Side-chain swaps in an antibody Fv against the thioesterase THEM4

The target is acyl-coenzyme A thioesterase THEM4 from Nitrospirota: MKLEDDNYCFACGKNNPCGLKLSFKYLNGKLTTEFIPHKIYQGYKDITHGGIITTILDEVMIQAAIAEGMTPVTAEISVRFKNPLLTNKKVIAEAEIIKRGSRLIEAQSRLLNSSDGTVIAEASAKLIPSK

The starting Fv, with heavy chain (HC) and light chain (LC) each numbered sequentially: VH: EVQLVESGGGLVQPGGSLRLSCAASGFTFDRYDDHWVRQAPGKGLEWVASINVNFEYISYADSVKGRFTISADTSKNTAYLQMNSLRAEDTAVYYCARRPLGGGDPPSGSTLLYWGQGTLVTVSS VL: DIQMTQSPSSLSASVGDRVTITCRASQSIDDFLAWYQQKPGSAPSLLIYSASSLQSGVPSRFSGSRSGTDFTLTISSLQPEDFATYYCQQYLGPGPFTFGQGTKVEIK

This is the structural model for those sequences.
């Protein structure tokens, strides 16, 4: 199956009206993205949905691999939630590639409260190159 | 139909400056990075610098770090190499090249697939 | 930085010969290795990517292989148009990208 990008990705797609529209840049050797979780992304009242957090953590790892010229598909992601994230609090996600293999890519990411550096969540992933 | 065209090469004295341009046309994919690769007369290829505007990522070879600046203007589909404090060892043909990123056609991982014709920079007294 | 040691620096061969060119990486680069052909007066062109994948439009007489950190470009039956200089390049990670010094193939 041929994998194509039509800019409708929920996480980073420019054409998805309901998407997060994440954009990414390198800072200190790690790929980063910023996000403000508006109330529409809440789970319980005023708490950002864990699935949104997971989406951000997964996408920043995927984009880190893409930036290095890889063709990643997530095969496994593990997320550890450390602190709740209130809605409307700016966060920074960062990712790095830990293992660069032609058959397996390993990456890590974390989500930080931008104001004080509190770790909201951490993730690791096994990514598989697509053909 | 895709094309990369370098310009701006010429003769310059040591310590001088030049700005190279790489004009792109006909490309249909929007995820890529652009590279400068140089080749001194009779010598091999040397990677110089790369830029990815979308990820805001720039990288330089140690031999040019601090002297050369890579940039891009996506509205003009053009990448640039500003070369300052030029030395005799910077004499080379300078190629621009484009690496597609992401899936599709061409496939990801095909590295420096598209090349320009090169522009000659000569640094001599 | 990852050093690429390419050998031989030059060779002469006849049309129809099997030609082998090698590159050794100073550390593991997995399959992130490309081969380029450069003819006199022209820009390089991509032959092989991912160590063994043939670029579209490249004749099937070209092939690439890997054993650990050693990489090989093979031309199974040399043709007159294969007179050129060949370069390997590692492209592991976001850079720098390191080229081998080149192998000039001369046709007898």
């Amino acid at each position: 199956m041929k994998l194509e990008d039509d800019n409708y990705c929920f996480a980073c797609g420019k054409n998805n009206p309901c998407g997060l529209k994440l954009s990414f840049k390198y800072l200190n050797g790690k790929l980063t993205t910023e996000f403000i979780p508006h109330k529409i992304y809440q789970g319980y009242k005023d708490i950002t949905h864990g699935g949104i957090i997971t989406t951000i953590l997964d996408e920043v790892m995927i984009q880190a691999a893409i930036a290095e010229g890889m063709t990643p598909v997530t095969a496994e992601i593990s997320v550890r939630f450390k602190n709740p994230l209130l809605t409307n609090k700016k966060v920074i996600a960062e990712a790095e590639i830990i293992k660069r293999g032609s058959r397996l890519i390993e990456a890590q990411s974390r989500l930080l409260n931008s104001s004080d550096g509190t770790v909201i969540a951490e993730a690791s992933a096994k990514l598989i190159p697509s053909k | 139909e895709v094309q990369l065209v370098e310009s701006g090469g010429g003769l310059v004295q040591p310590g001088g400056s030049l700005r190279l341009s790489c004009a792109a046309s006909g490309f249909t994919f929007d995820r890529y990075d652009d590279h400068w690769v140089r080749q001194a007369p009779g010598k091999g290829l040397e990677w110089v610098a790369s830029i990815n505007v979308n990820f805001e990522y720039i990288s330089y070879a140690d031999s040019v770090k601090g002297r050369f600046t890579i940039s891009a203007d996506t509205s003009k589909n053009t990448a640039y190499l500003q070369m300052n404090s030029l030395r005799a060892e910077d004499t080379a043909v300078y190629y621009c090249a484009r690496r597609p990123l992401g899936g599709g056609d061409p496939p990801s991982g095909s590295t420096l697939l598209y090349w320009g014709q090169g522009t000659l920079v000569t640094v001599s007294s | 930085d990852i050093q690429m040691t390419q050998s031989p620096s030059s060779l002469s061969a006849s049309v129809g010969d099997r030609v082998t060119i090698t590159c050794r990486a100073s550390q593991s680069i997995d399959d992130f290795l490309a081969w380029y052909q450069q003819k006199p007066g022209s820009a390089p062109s991509l032959l092989i990517y991912s160590a063994s994948s043939l670029q579209s439009g490249v004749p099937s007489r070209f092939s690439g292989s890997r054993s650990g950190t050693d990489f090989t470009l093979t031309i199974s039956s040399l043709q007159p148009e294969d007179f050129a200089t060949y370069y390997c390049q590692q492209y592991l990670g976001p850079g720098p990208f390191t080229f081998g010094q080149g192998t000039k193939v001369e046709i007898k």

All structures and binding outcomes here are computed predictions, and none has been measured experimentally.

The first mutant pairs HC Y57N with HC G109P, and it ranks far lower than the starting design, which serves as the reference. In the reference, HC Tyr57 in CDR-H2 lies against target Tyr26, and HC Gly109 in CDR-H3 just brushes target Gly69. The mutant cannot be placed reliably on the target. Asparagine gives up an aromatic surface and proline restricts the backbone, so either could be responsible. Neither is kept.

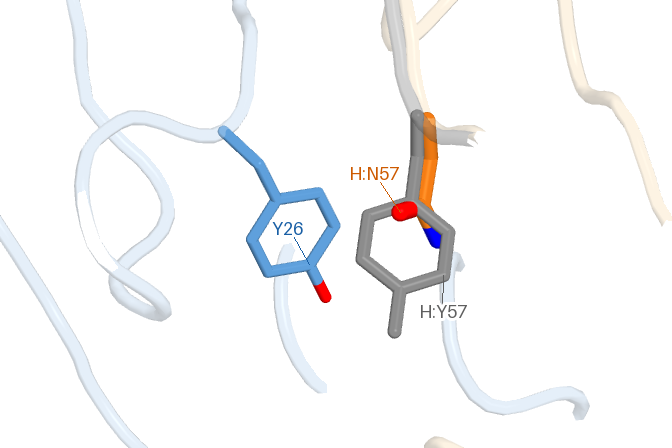
HC Y57N beside target Tyr26, with the old side chain in gray, the new one in orange and the target in blue. The close-ups each come from a single predicted structure, whose polar contacts are dashed; the description keeps to bonds found in a majority of the models.

With HC G109A alone, computed binding goes down. The glycine's light touch on target Gly69 gives way to an uncertain binding mode. Since alanine adds only a methyl group, this part of CDR-H3 may need glycine's small size or backbone freedom, which would also fit the proline mutant. HC Gly109 stays.

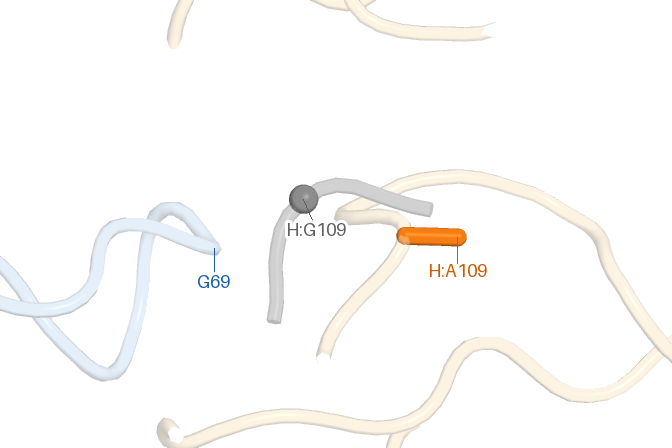
HC G109A next to target Gly69.

HC S108Y makes a much poorer predicted binder. The serine in CDR-H3 hydrogen bonds to the backbone of target Met70, in a loop, whereas the tyrosine mutant has no dependable placement. Tyrosine also has a hydroxyl, but it sits at the end of a bulky ring and probably cannot make the same close approach. The serine is retained.

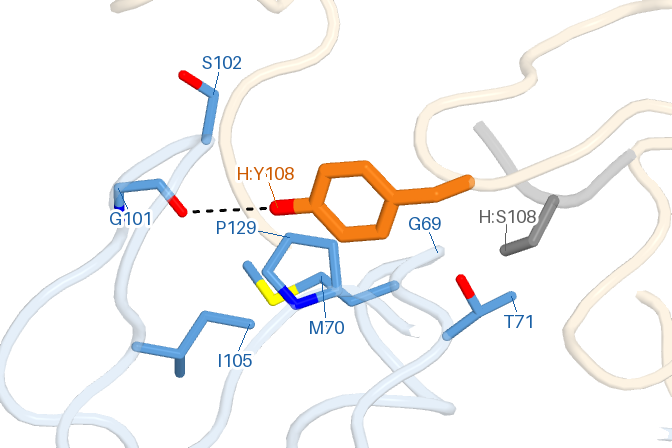
HC S108Y with target Gly69, Met70, Thr71 and neighboring residues.

HC G103Y raises computed binding. At this CDR-H3 position the glycine only grazes target Leu3. The tyrosine packs against target Leu3, Ile66, Thr71 and Pro72, and hydrogen bonds to the backbone of Thr71 and Pro72. It appears to fill an unused, largely nonpolar patch whose exposed backbone offers polar partners. This mutant becomes the reference.

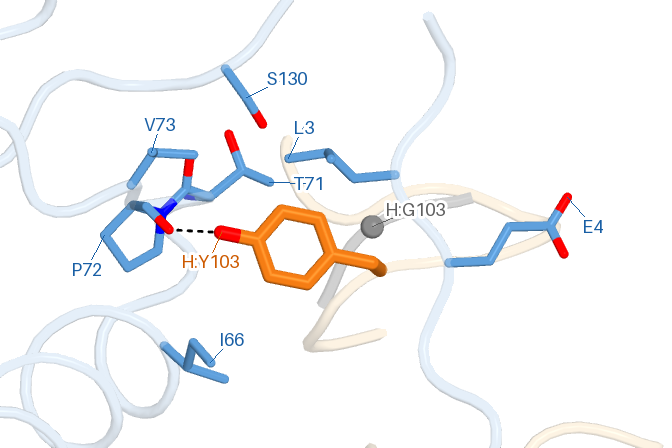
HC G103Y among target Leu3, Ile66, Thr71 and Pro72.

The next mutant, LC G93R in CDR-L3, ranks lower. The glycine sits at the edge of contact with target Glu68 and Arg100, while the arginine packs on target Tyr26 and Glu68 and hydrogen bonds to Tyr26. Elsewhere, HC Ser108 and Gly109 gain hydrogen bonds to the target backbone at Met70 and Gly69. LC Asp30 moves toward target Arg100, losing its packing on Gly101 and its bond to the Ser102 backbone. The contacts do not clearly explain the drop, though losing a flexible glycine may matter. The swap is set aside.

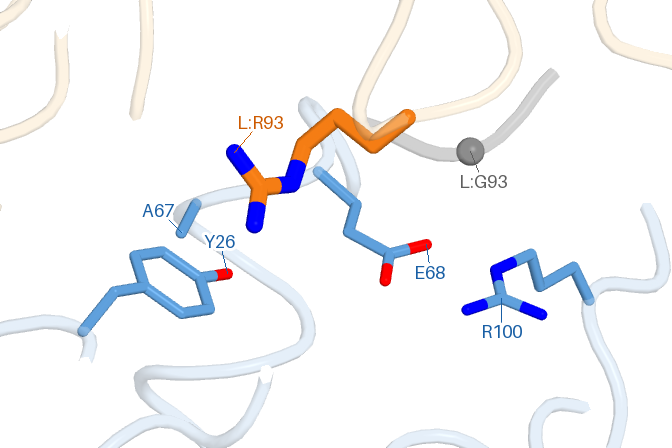
LC G93R near target Tyr26, Glu68 and Arg100.

HC F55Y, in CDR-H2, gives a better predicted binder. Both rings pack against target Phe24, Tyr26, Leu31 and Ala67, and both residues form a main-chain hydrogen bond with the strand at target Tyr26. Tyrosine adds a hydrogen bond to Gln63 on the target helix. The likely benefit is that the hydroxyl finds a partner while the hydrophobic fit is preserved. The reference now carries HC Tyr55 and Tyr103.

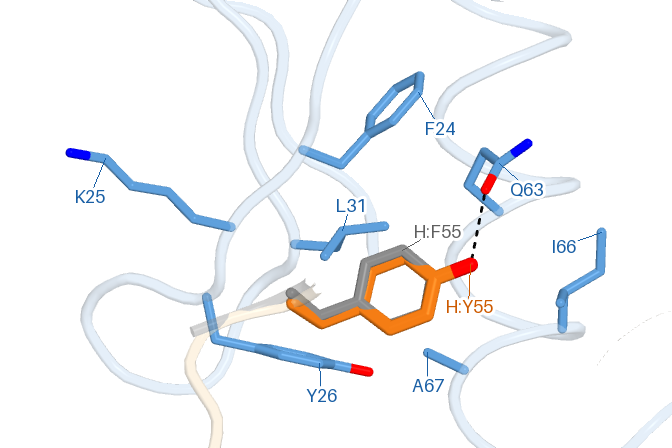
HC F55Y surrounded by target Phe24, Tyr26, Leu31, Gln63 and Ala67.

HC S110N leaves computed binding about level. Neither serine nor asparagine keeps a lasting contact with the target from this CDR-H3 position. HC Tyr103 picks up a hydrogen bond to the backbone of target Thr71, without a clear benefit, and the reference is unchanged.

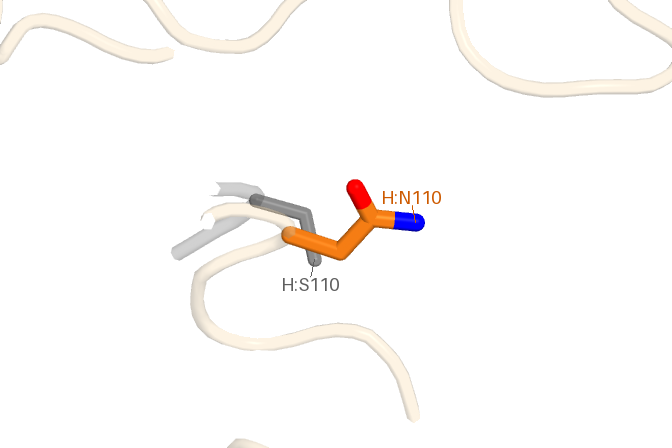
HC S110N, with no target residue near enough to draw.

With HC G102R, the design ranks lower. The CDR-H3 glycine lightly touches target Ile66 and Thr71, while the arginine only skims target Asp5. Meanwhile, HC Arg31 in CDR-H1 loses its salt bridge to that same aspartate. The added positive charge may disturb an existing pair without supplying a good one of its own. HC Gly102 remains.

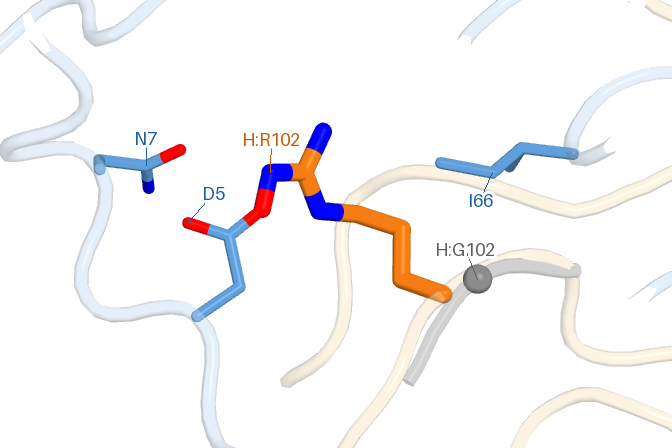
HC G102R with target Asp5, Asn7 and Ile66.

Computed binding goes up with LC P94L. The CDR-L3 proline rests against target Glu68, and leucine keeps that contact while also reaching target Tyr26. HC Tyr103 gains a hydrogen bond to the target Thr71 backbone as well, but that bond also appeared with HC S110N to no clear effect. Nonpolar packing on the Tyr26 ring is therefore the more plausible explanation. LC Leu94 joins the reference.

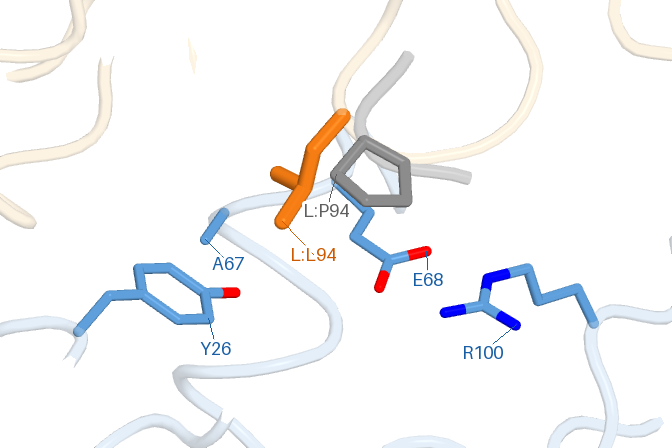
LC P94L near target Tyr26 and Glu68.

Combining HC Y55H with LC L94F sends computed binding sharply down. In the reference, HC Tyr55 occupies the site around target Phe24, Leu31 and Ala67 and bonds to Gln63, while LC Leu94 packs on target Tyr26 and Glu68. No trustworthy pose emerges for the mutant. Histidine may be too small and polar for the first site, or phenylalanine too bulky for the second, and the two effects cannot be separated. Both swaps are dropped.

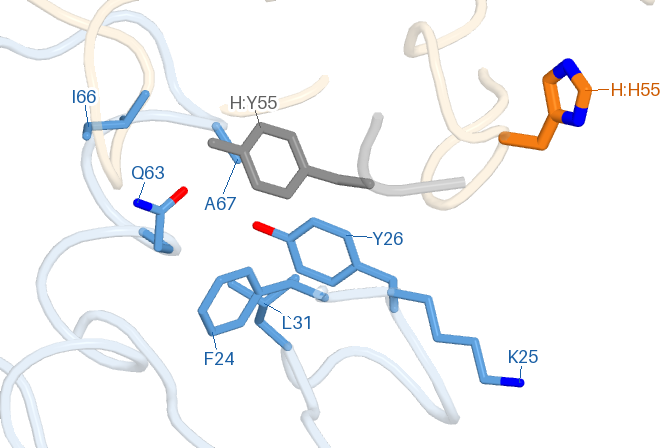
HC Y55H laid onto the reference pose, with target Phe24, Tyr26, Leu31, Gln63 and Ala67.

The HC N54K mutant ranks far lower. The CDR-H2 asparagine hardly reaches target Phe24, whereas the lysine forms a salt bridge with target Asp5 and a hydrogen bond with Asn7 in a shifted pose. HC Tyr55 loses its packing on target Phe24 and Tyr26 and its main-chain bond to Tyr26, and now meets Ile66. HC Tyr57 moves onto target Phe24 and Leu31. The new charge pair seems a poor exchange for the original seating of HC Tyr55, and HC Asn54 stays.

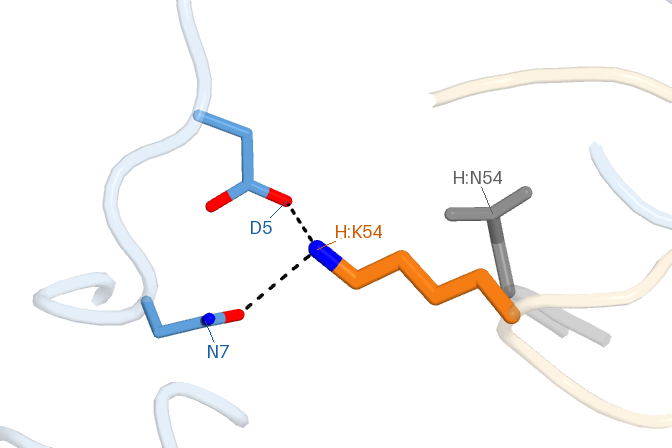
HC N54K with target Asp5 and Asn7, the old binder laid onto the new pose.

HC T28S ranks about even with the reference. This CDR-H1 position has no persistent target contact with either side chain, so removing a methyl group probably changes little at the interface. The threonine is kept.

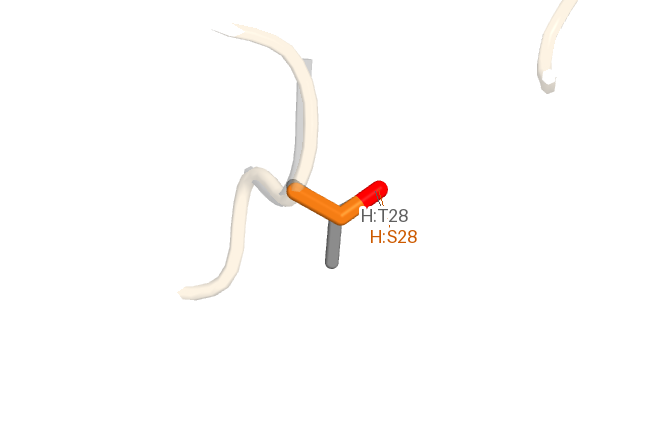
HC T28S, with no target residue within drawing range.

HC S110N comes up again, now alongside LC Leu94, and computed binding is essentially unchanged. Once more, neither residue engages the target steadily. HC Tyr55 loses its packing against target Gln63, with no evident cost. The swap is not carried forward.

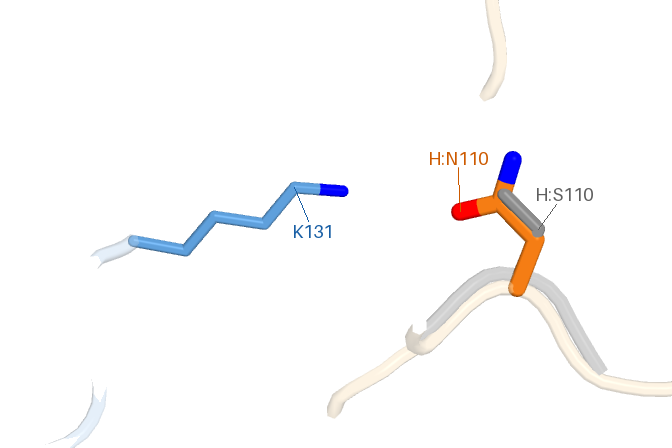
HC S110N and target Lys131.

Together, HC P100K and LC D31Q make a better predicted binder. HC position 100, in CDR-H3, has no steady target contact as proline or lysine. In CDR-L1, LC Gln31 still packs on target Ser102 but lacks the aspartate's hydrogen bond to it.

The gains lie elsewhere: HC Asp30 hydrogen bonds to target Asn7, HC Tyr103 picks up packing on target Ile66, and HC Gly104 forms a main-chain bond with target Leu3. HC Tyr103 loses its bond to the target Thr71 backbone, and LC Asp30 loses its contacts with target Gly101 and the Ser102 backbone. Removing the proline may let CDR-H3 settle differently, but neither swap is tested alone, so neither can take the credit. Both enter the reference.

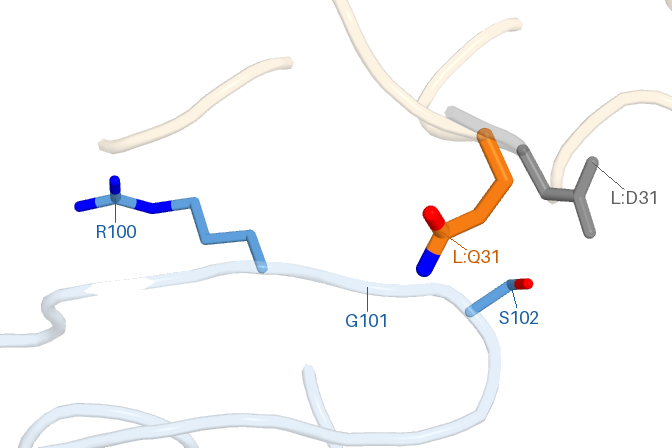
LC D31Q beside target Arg100, Gly101 and Ser102.

Computed binding falls steeply with HC R99N. The arginine, at the base of CDR-H3, makes only glancing contact with target Ala67, Glu68 and Gly69, yet the mutant has no reliable pose. Such light contacts do not account for the loss. Arginine may support the loop's shape or complement the nearby charge of target Glu68, and it stays in place.

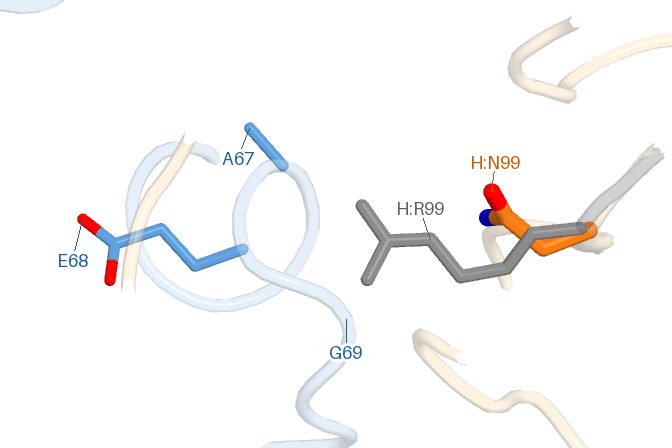
HC R99N laid onto the reference pose, with target Ala67, Glu68 and Gly69.

The mutant with HC Y55Q and LC L94M is a far poorer predicted binder. HC Tyr55 had supplied ring packing and a bond to target Gln63, and LC Leu94 had rested on target Tyr26. After the swaps, the binding mode is uncertain. Glutamine can hydrogen bond but has no ring, while methionine is a fairly mild replacement for leucine. That casts suspicion on HC position 55, as with histidine, although the LC swap is not ruled out. Neither is adopted.

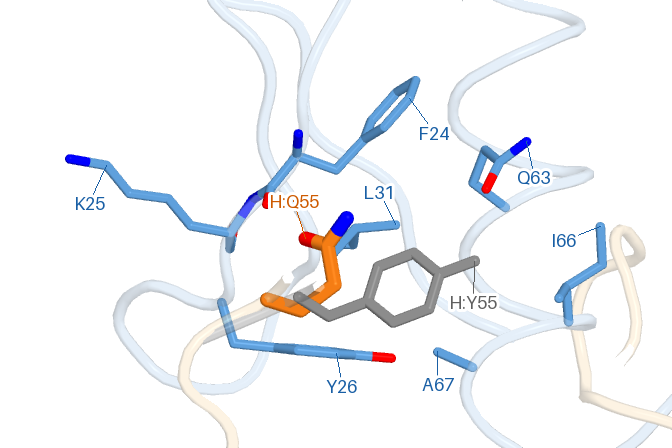
HC Y55Q laid onto the reference pose, among target Phe24, Tyr26, Leu31, Gln63 and Ala67.

HC E56F with HC Y103L ranks lower. In CDR-H2, phenylalanine packs on target Lys25 as glutamate did, but removes a negative charge beside it. HC Leu103 keeps contact with target Leu3 and Thr71, while losing the tyrosine's packing on Glu4, Ile66 and Pro72 and its bond to the Pro72 backbone. The reduced coverage is a plausible cause, but both swaps may contribute. The reference stands.

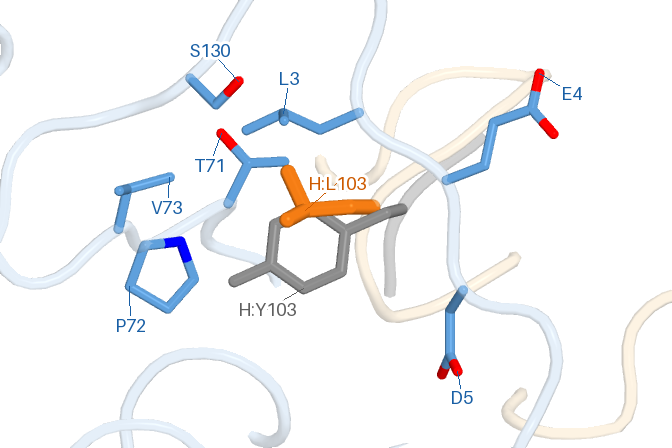
HC Y103L with target Leu3, Glu4, Thr71 and Pro72.

The best design overall carries HC F55Y, P100K and G103Y with LC D31Q and P94L, and it ranks far higher than the starting Fv in predicted binding.

Its sequence is: VH: EVQLVESGGGLVQPGGSLRLSCAASGFTFDRYDDHWVRQAPGKGLEWVASINVNYEYISYADSVKGRFTISADTSKNTAYLQMNSLRAEDTAVYYCARRKLGYGDPPSGSTLLYWGQGTLVTVSS VL: DIQMTQSPSSLSASVGDRVTITCRASQSIDQFLAWYQQKPGSAPSLLIYSASSLQSGVPSRFSGSRSGTDFTLTISSLQPEDFATYYCQQYLGLGPFTFGQGTKVEIK

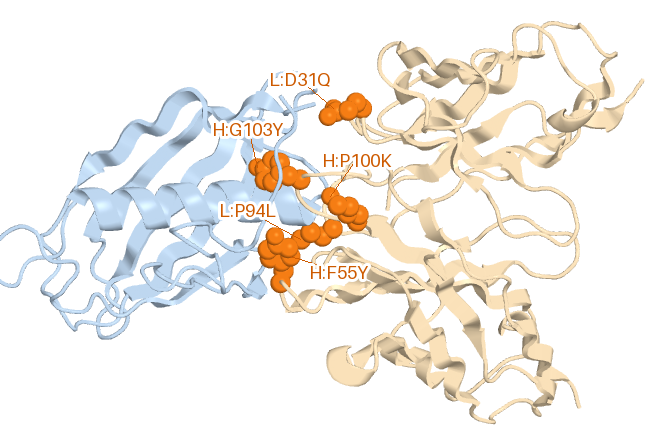
The final complex, with the target in pale blue, the binder in pale orange and the side chains that differ from the start as orange spheres.

For this target, the predictions favor tyrosines at two largely nonpolar sites that also offer hydrogen bond partners. HC Tyr55 packs on target Phe24, Tyr26, Leu31 and Ala67, bonds to Gln63 and pairs with the Tyr26 main chain. HC Tyr103 covers target Leu3, Glu4, Ile66, Thr71 and Pro72 and bonds to the Pro72 backbone. Target Tyr26 is also met by HC Tyr57 and LC Leu94, where leucine is preferred to proline.

Around these sites, the final model has polar contacts from HC Asp30 to target Asn7, HC Arg31 to Gln63, HC Gly104 to the Leu3 backbone, HC Asp105 to Lys2 and HC Ser108 to the Gly69 backbone. LC Asp30, Gln31 and Phe32 lie against the target surface formed by Met70, Arg100 and Ser102. HC Lys100 and LC Gln31 are supported only as a pair.

The predictions also favor keeping HC Arg99, a small serine at HC 108, and glycine at HC 102, HC 109 and LC 93. They argue against long, positively charged side chains at HC 54, HC 102 and LC 93, even where these make new contacts. Replacing the tyrosine at HC 55, 57 or 103 with a smaller side chain also looks risky, though the evidence comes from paired swaps. Conservative changes at HC 28 and 110 make little predicted difference.